The site on the toluene tolerance protein from a Moraxellaceae bacterium poses a problem of mixed chemistry. An N-terminal loop, a short strand and one face of a helix lie side by side, with small hydrophobic side chains scattered among acidic ones. A nanobody has to cover the greasy patches without leaving the nearby carboxylates short of hydrogen-bond partners.

The target sequence was: MSDMLASDGNCLRLSGAITYDNADAVCADGIAVLEQAATAVVVDLTGLTSASSLTVAVLLRWARTAAARGYQLQLTNVPERCRAIARVSGLAEALPEV

The starting nanobody was: QVQLQESGGGLVQAGGSLTLSCAVSGLTFSIRGMGWFRQAPGKEREFVAAILRSSGLTYYTDSVKGRFTISRDNAKNTVFLQMNSLKPEDTAVYYCAAARTSYLSSLLKEEIYDYWGQGTQVTVSS

This is the structural model for those sequences.
Amino acid sequence: MSDMLASDGNCLRLSGAITYDNADAVCADGIAVLEQAATAVVVDLTGLTSASSLTVAVLLRWARTAAARGYQLQLTNVPERCRAIARVSGLAEALPEV
Amino acid sequence: QVQLQESGGGLVQAGGSLTLSCAVSGLTFSIRGMGWFRQAPGKEREFVAAILRSSGLTYYTDSVKGRFTISRDNAKNTVFLQMNSLKPEDTAVYYCAAARTSYLSSLLKEEIYDYWGQGTQVTVSS
């Protein structure tokens, strides 16, 4: 129930809803995974049940972490609302999809 | 009401390997994360590795990355630390610890852990 992140090879799956109560912890966990990764990570959003500006903010922080480690974070199964929020905010290029 | 028991420690030559085990018993349903810490003589206890029970996400201190692997067997309520390419500076008492938090980033902090084992000695000779 409370484990929103899972790892499968180089894929990091984010599931559930990011809320004001869990956003900082979820963000920190993803950063910890990205800092430990030996290879580029793909974030899978299939299990995400709601999308908001909080979700986009978390993904952007992960993208910055990946860039600092020398690779571009890639996303898959991005919810349309996340894509729309990123586009309106001028951040679409920061969140590349595969 | 939760007990932890480490095993698998011992004496090994530099470059060698050991596997530590930590058996968890008692009311284990509340345990969400497990960690390994170590204390060398005259030093403060330090974080080594952590794992979330459900997701299997792991985190390692820098000095053990690529050499140590933490894993778990949830069916047997056991966590392991596979230690390869051991160095004399890995010599320490190794402690298993258990926490109720489900966040990996919290498991780096000693104060998050509610339950601790008694420790097992690992000695790496030159």

Residues are numbered sequentially along each chain, with no antibody numbering scheme. Every structure here was computed, as was every verdict on binding, and nothing was measured.

In the starting model, the nanobody's CDR2 lay against the target's loop and strand and reached across to the helix, where framework residues Y60 and K65 met target Q36. CDR3 sat mainly on the helix, around target D29. A script chose the replacements, and each variant was built from and compared with the incumbent, the best design up to that point.

The first variant carried L104W, in CDR3, where the leucine's backbone hydrogen-bonded to target D29. Predicted affinity fell. The variant could not be placed on the target with confidence, so there were no new contacts to read. Tryptophan can make the same backbone bond, which suggests that its bulk was the trouble.

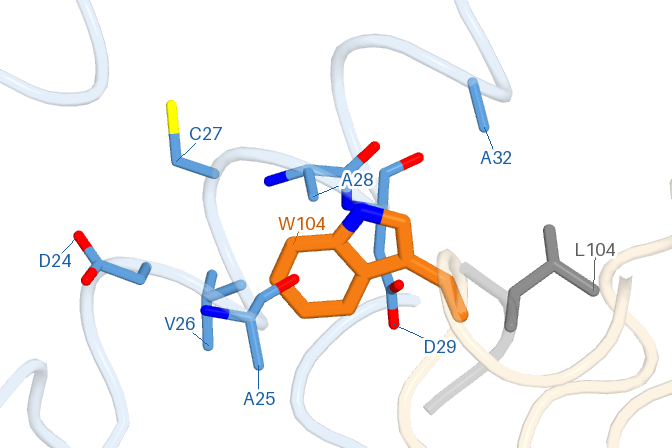
L104W laid onto the incumbent's pose near target A28, D29 and A32, with the old side chain gray, the new one orange and target residues blue. Here and below, any dashes link polar atoms that lie close in one sampled model; some don't hold up in repeat predictions, and the text doesn't count them.

Next came Y103N with L104A. The binder's tyrosine had rested on target A25 and D29, next to the leucine's backbone bond. This pair was predicted to bind worse and gave no dependable model of the complex. Both replacements shrank a side chain, so lost surface against the helix is a plausible cause, though neither can be blamed alone.

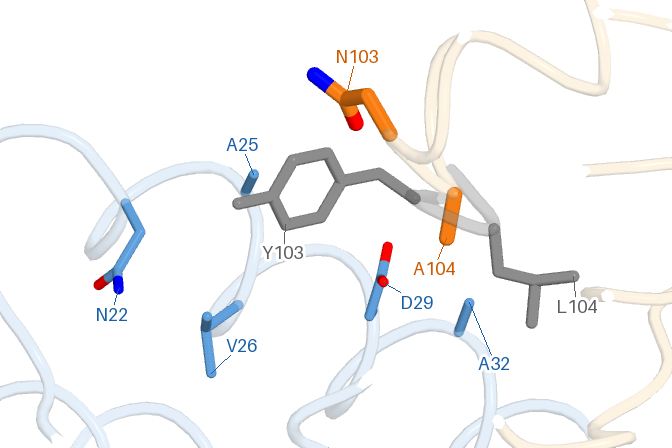
Y103N and L104A laid onto the incumbent's pose near target A25, V26 and D29.

In CDR2, S55T was paired with L57R. The serine had touched target D3 and A6, with a backbone hydrogen bond to D3, while the leucine lay on target L5, A6, S7 and V33. The result was expected to be a weaker binder, and its position was uncertain. A charged arginine seems ill suited to that largely nonpolar patch, although threonine's extra methyl may have mattered too.

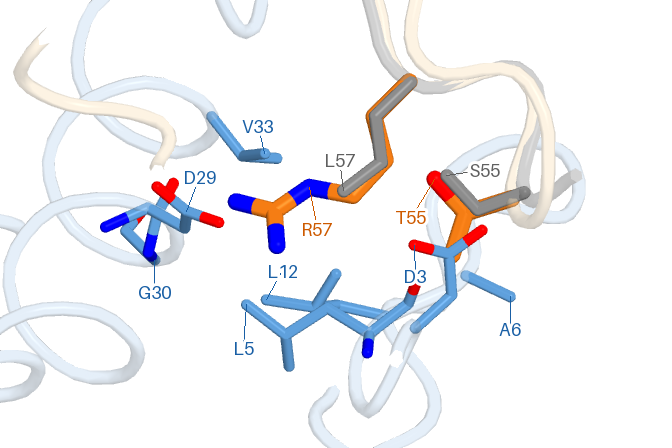
S55T and L57R laid onto the incumbent's pose near target D3, L5, A6 and V33.

Another variant combined S55G, at that same serine beside target D3, with S102R in CDR3, where the serine had touched and hydrogen-bonded to target S2. Predicted affinity rose, and both replacements were carried forward. G55 made a backbone-to-backbone hydrogen bond with target S7, and R102 lay against target M1. Glycine's flexibility may have let the loop approach the strand, or arginine's charge may have suited the acidic surroundings; this comparison could not separate them.

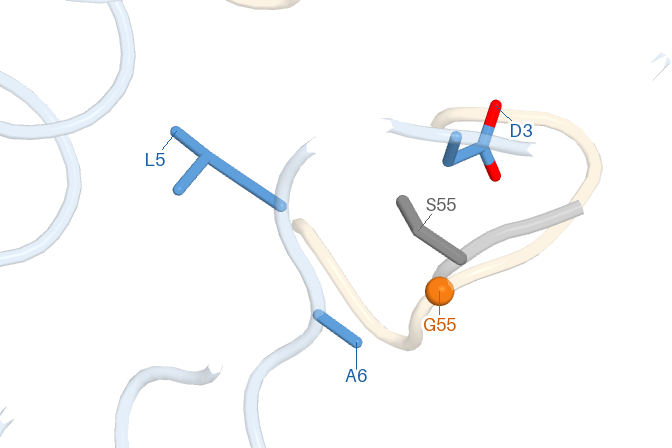
S55G beside target D3, L5 and A6.

Y103W and S105A were then tried together in CDR3. The tyrosine had covered target A25 and D29, and the serine had touched target A28 and bonded to D29 through both backbone and side chain. The variant was predicted to bind better and became the incumbent.

W103 spread across target N22, A25, V26 and D29. A105 kept the A28 contact and the backbone bond, giving up the hydroxyl's bond, and elsewhere binder Y59 gained a hydrogen bond to target E35. The broader ring probably buried more of the helix, and alanine is a reasonable neighbor for A28, but the credit belongs to the pair.

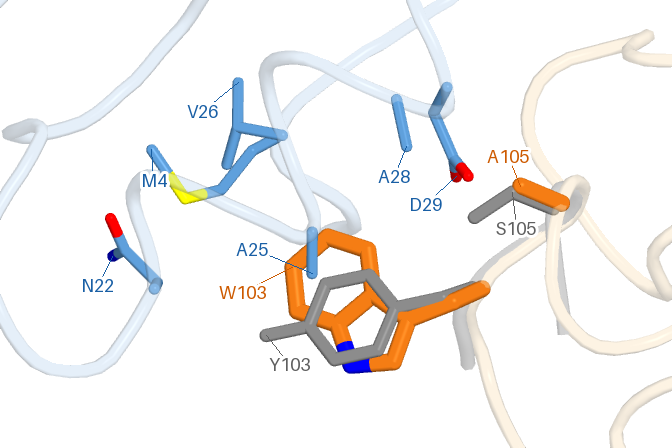
Y103W and S105A beside target N22, A25, V26, A28 and D29.

The following variant joined G56T to L104A. The CDR2 glycine had only grazed target S7, and the leucine still made its backbone bond to target D29. Predicted affinity fell sharply, and no reliable complex emerged. Threonine may not tolerate a backbone shape that glycine allows, but the missing leucine could equally explain the loss.

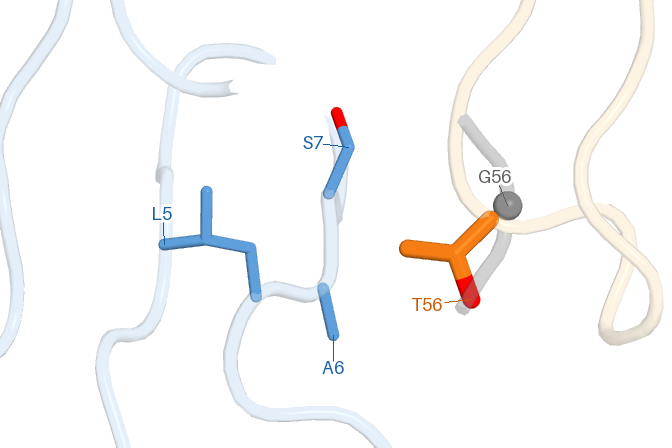
G56T laid onto the incumbent's pose near target L5, A6 and S7.

T58R and Y59D changed adjacent CDR2 residues. The threonine had just brushed target Q36, whereas the tyrosine lay on target A32 and Q36 and bonded to E35. Together the replacements were predicted to be very harmful, leaving the binding mode unresolved. Aspartate would remove the ring and put a negative charge near E35, a likely liability whatever the arginine did.

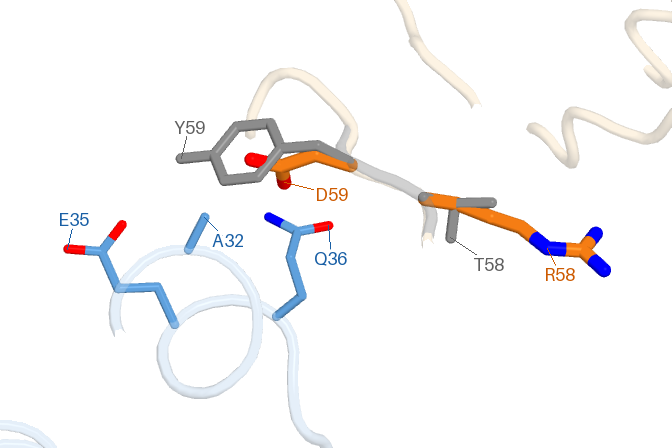
T58R and Y59D laid onto the incumbent's pose near target A32, E35 and Q36.

L104G, on its own, removed the side chain from the residue whose backbone bonded to target D29. The variant was expected to be a much weaker binder and had no trustworthy placement. With both tryptophan and glycine faring badly, leucine's particular size and shape seemed to matter, perhaps by holding CDR3 in position. The backbone contact alone did not explain this sensitivity.

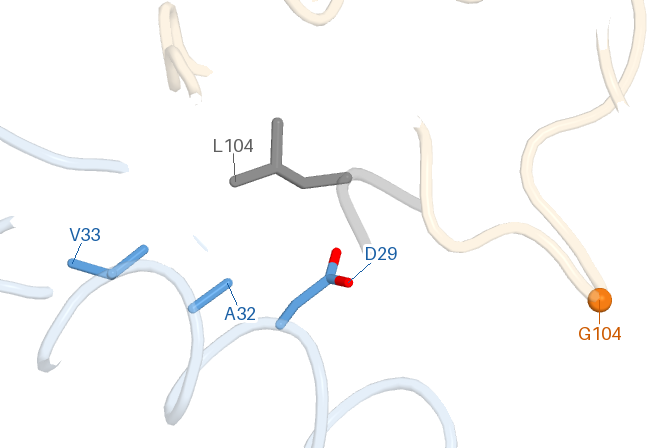
L104G laid onto the incumbent's pose near target D29, A32 and V33.

Y59R was another single replacement, of the tyrosine that met target A32, E35 and Q36. Predicted affinity dropped steeply, and the model settled on no convincing arrangement. Arginine could in principle have paired with E35, so the result suggests that the ring's fit against the helix was worth more than a complementary charge.

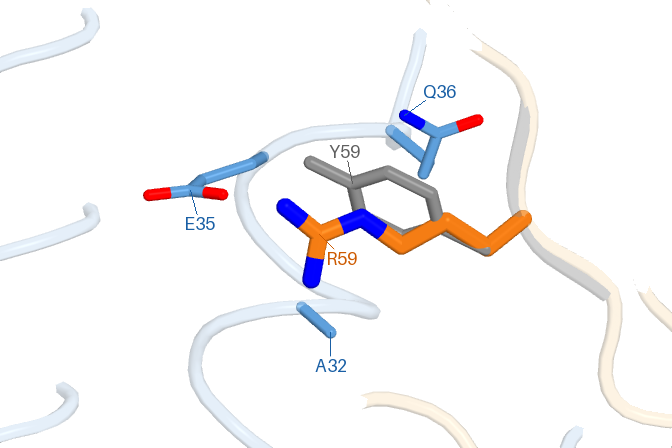
Y59R laid onto the incumbent's pose near target A32, E35 and Q36.

Back in CDR3, W103K came with L104Y. The tryptophan had covered target N22, A25, V26 and D29, and the leucine had bonded to D29 through its backbone. This variant was predicted to bind far worse, with no clear docking position. Lysine offers a charge for D29 but probably cannot replace a broad, flat ring, and the leucine was lost at the same time.

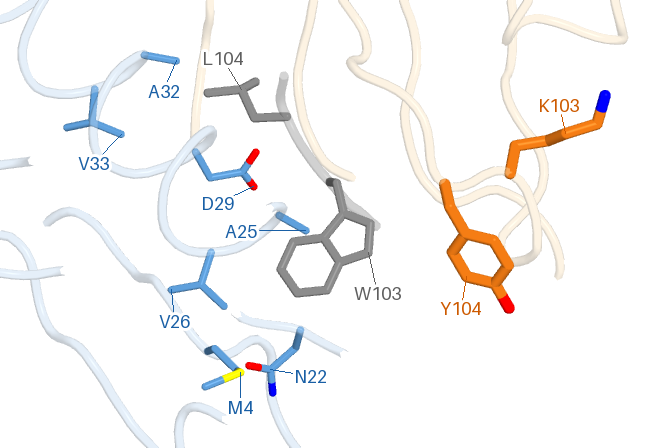
W103K and L104Y laid onto the incumbent's pose near target N22, A25, V26, D29 and A32.

G55S restored the original serine in CDR2, where glycine had been making its backbone bond with target S7. The replacement was predicted to be helpful, and this variant took over as the incumbent. S55 lay against target D3 and hydrogen-bonded to it through backbone and side chain, while binder S54 lost its own bond to D3.

A small hydroxyl is a natural partner for a carboxylate, which may explain the gain. It also hints that S102R drove the earlier paired improvement, although CDR3 had changed in the meantime.

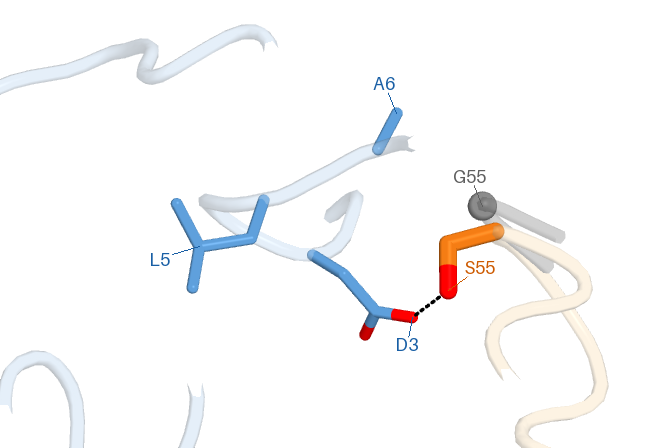
G55S beside target D3, L5 and A6.

Y59W was combined with L104N. In the incumbent, the tyrosine rested on target A32 and Q36, no longer bonding to E35, and the leucine kept its backbone bond to target D29. A large fall in predicted affinity followed, and the interface could not be modelled with confidence. The larger ring may have fitted poorly, but with a polar residue also standing in for the leucine, the cause remained open.

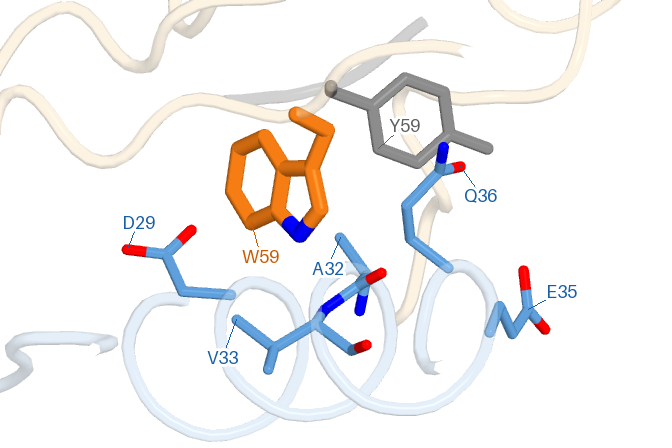
Y59W near target A32, E35 and Q36.

S54D and L57V altered the part of CDR2 facing the loop and strand. The serine had only skimmed target S2 and D3, while the leucine spanned target L5, A6, S7 and V33. The pair was expected to make a far weaker binder.

D54 put a negative charge close to target D3. V57 still touched A6 and S7 but no longer reached L5 or V33, and binder L52 picked up a contact with D3. Charge repulsion and lost hydrophobic packing probably both contributed.

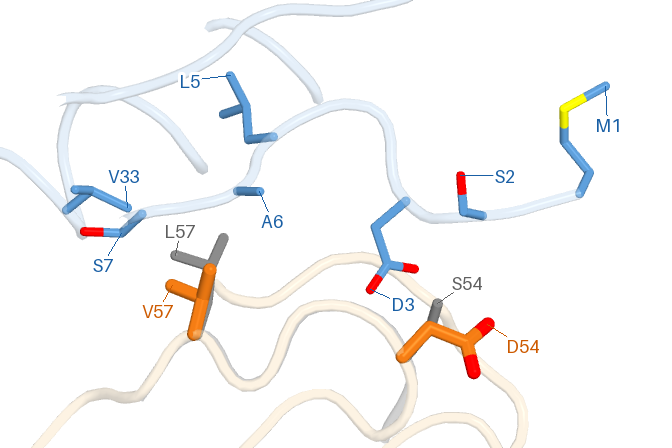
S54D and L57V beside target D3, L5, A6, S7 and V33.

L104R and A105R placed arginines at the CDR3 positions whose backbones bonded to target D29, the alanine also touching target A28. The variant was predicted to bind much worse, and its location on the target was unclear. Despite the acidic residues nearby, these long, charged side chains may not have fitted where the loop ran close to the helix.

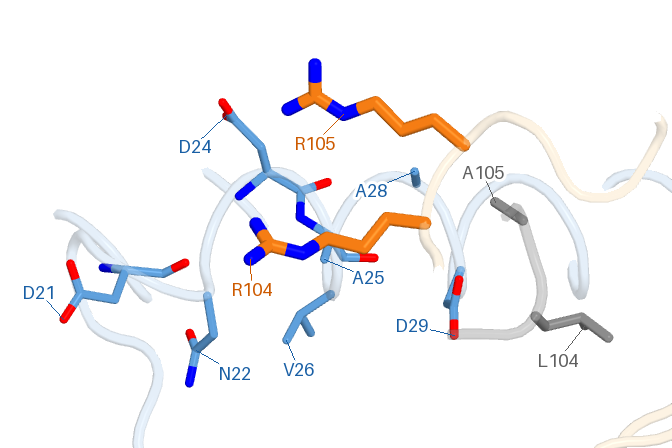
L104R and A105R laid onto the incumbent's pose near target D24, A25, A28 and D29.

R102S and W103Y returned neighboring CDR3 positions to their starting residues. The arginine had been in only light contact with target M1 through M4 and D29, and the tryptophan had covered N22, A25, V26 and D29. Predicted affinity fell a long way.

S102 grazed target M1, S2 and D29. Y103 touched M1, A25 and D29 but missed N22 and V26, and binder S55 lost a hydrogen bond to target D3. This variant differed from the start only by S105A, so the progress apparently depended on R102, W103 or both.

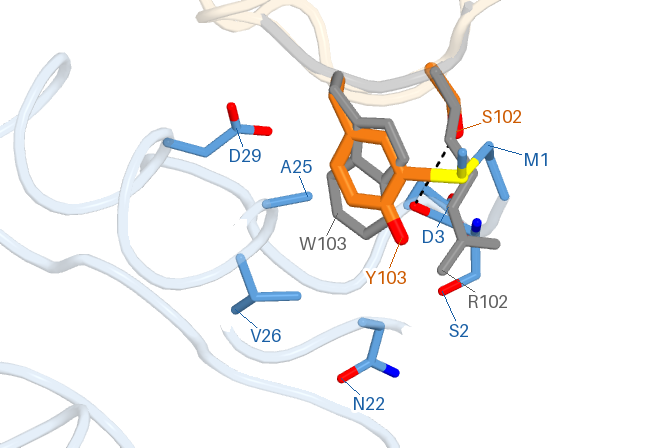
R102S and W103Y beside target M1, S2, N22, A25, V26 and D29.

S54T was tried with L57V, again replacing the serine at the edge of target S2 and D3 and the leucine on L5, A6, S7 and V33. The combination was predicted to be strongly harmful and yielded no credible structure for the complex. Threonine brought no charge to repel D3, so suspicion falls on the shorter valine shared with the earlier variant, though L57V was never tested alone.

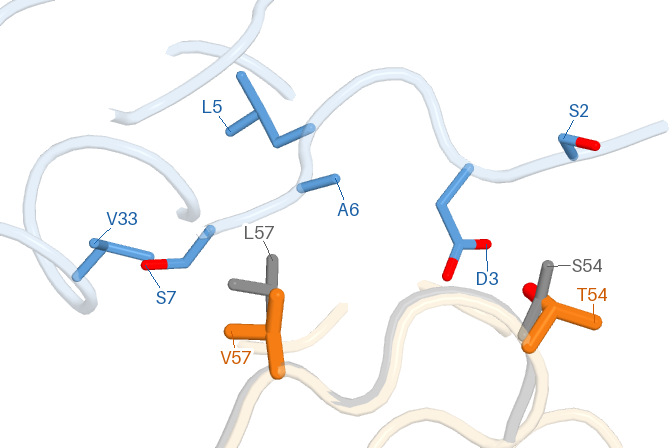
S54T and L57V laid onto the incumbent's pose near target D3, L5, A6 and V33.

The best design overall was therefore the incumbent established by G55S. It differed from the start by S102R, Y103W and S105A, had a confidently modelled interface, and was predicted to bind far better.

Its sequence was: QVQLQESGGGLVQAGGSLTLSCAVSGLTFSIRGMGWFRQAPGKEREFVAAILRSSGLTYYTDSVKGRFTISRDNAKNTVFLQMNSLKPEDTAVYYCAAARTRWLASLLKEEIYDYWGQGTQVTVSS

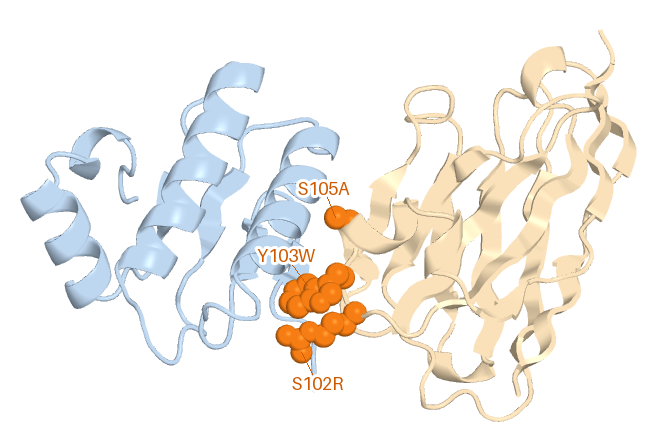
The whole final complex, with the target pale blue, the binder pale orange and the side chains that differ from the start as orange spheres.

For this target, the predictions favor a binder that holds the loop, strand and helix together. In CDR2, that means a small hydrogen-bonding serine at 55 for target D3, a leucine at 57 long enough to reach target L5 and V33, and a tyrosine at 59 against target A32 and Q36, with the backbone of framework Y60 also bonding to Q36. In CDR3, they favor a broad aromatic at 103 over target A25 and V26, leucine at 104 and a small residue at 105, with the backbones of the last two bonding to target D29. Arginine at 102 belongs to the favored combination, though its contacts were light and its contribution was never isolated.

The predictions argue against replacing binder L104 with anything much larger or smaller, or trading Y59 for a charge. On the evidence of paired replacements, they also discourage shortening L57 and placing an acid near target D3. Positive charge was no general remedy for this acidic surface: variants that put it at 57, 58, 59, 103, 104 or 105 were all predicted to bind worse.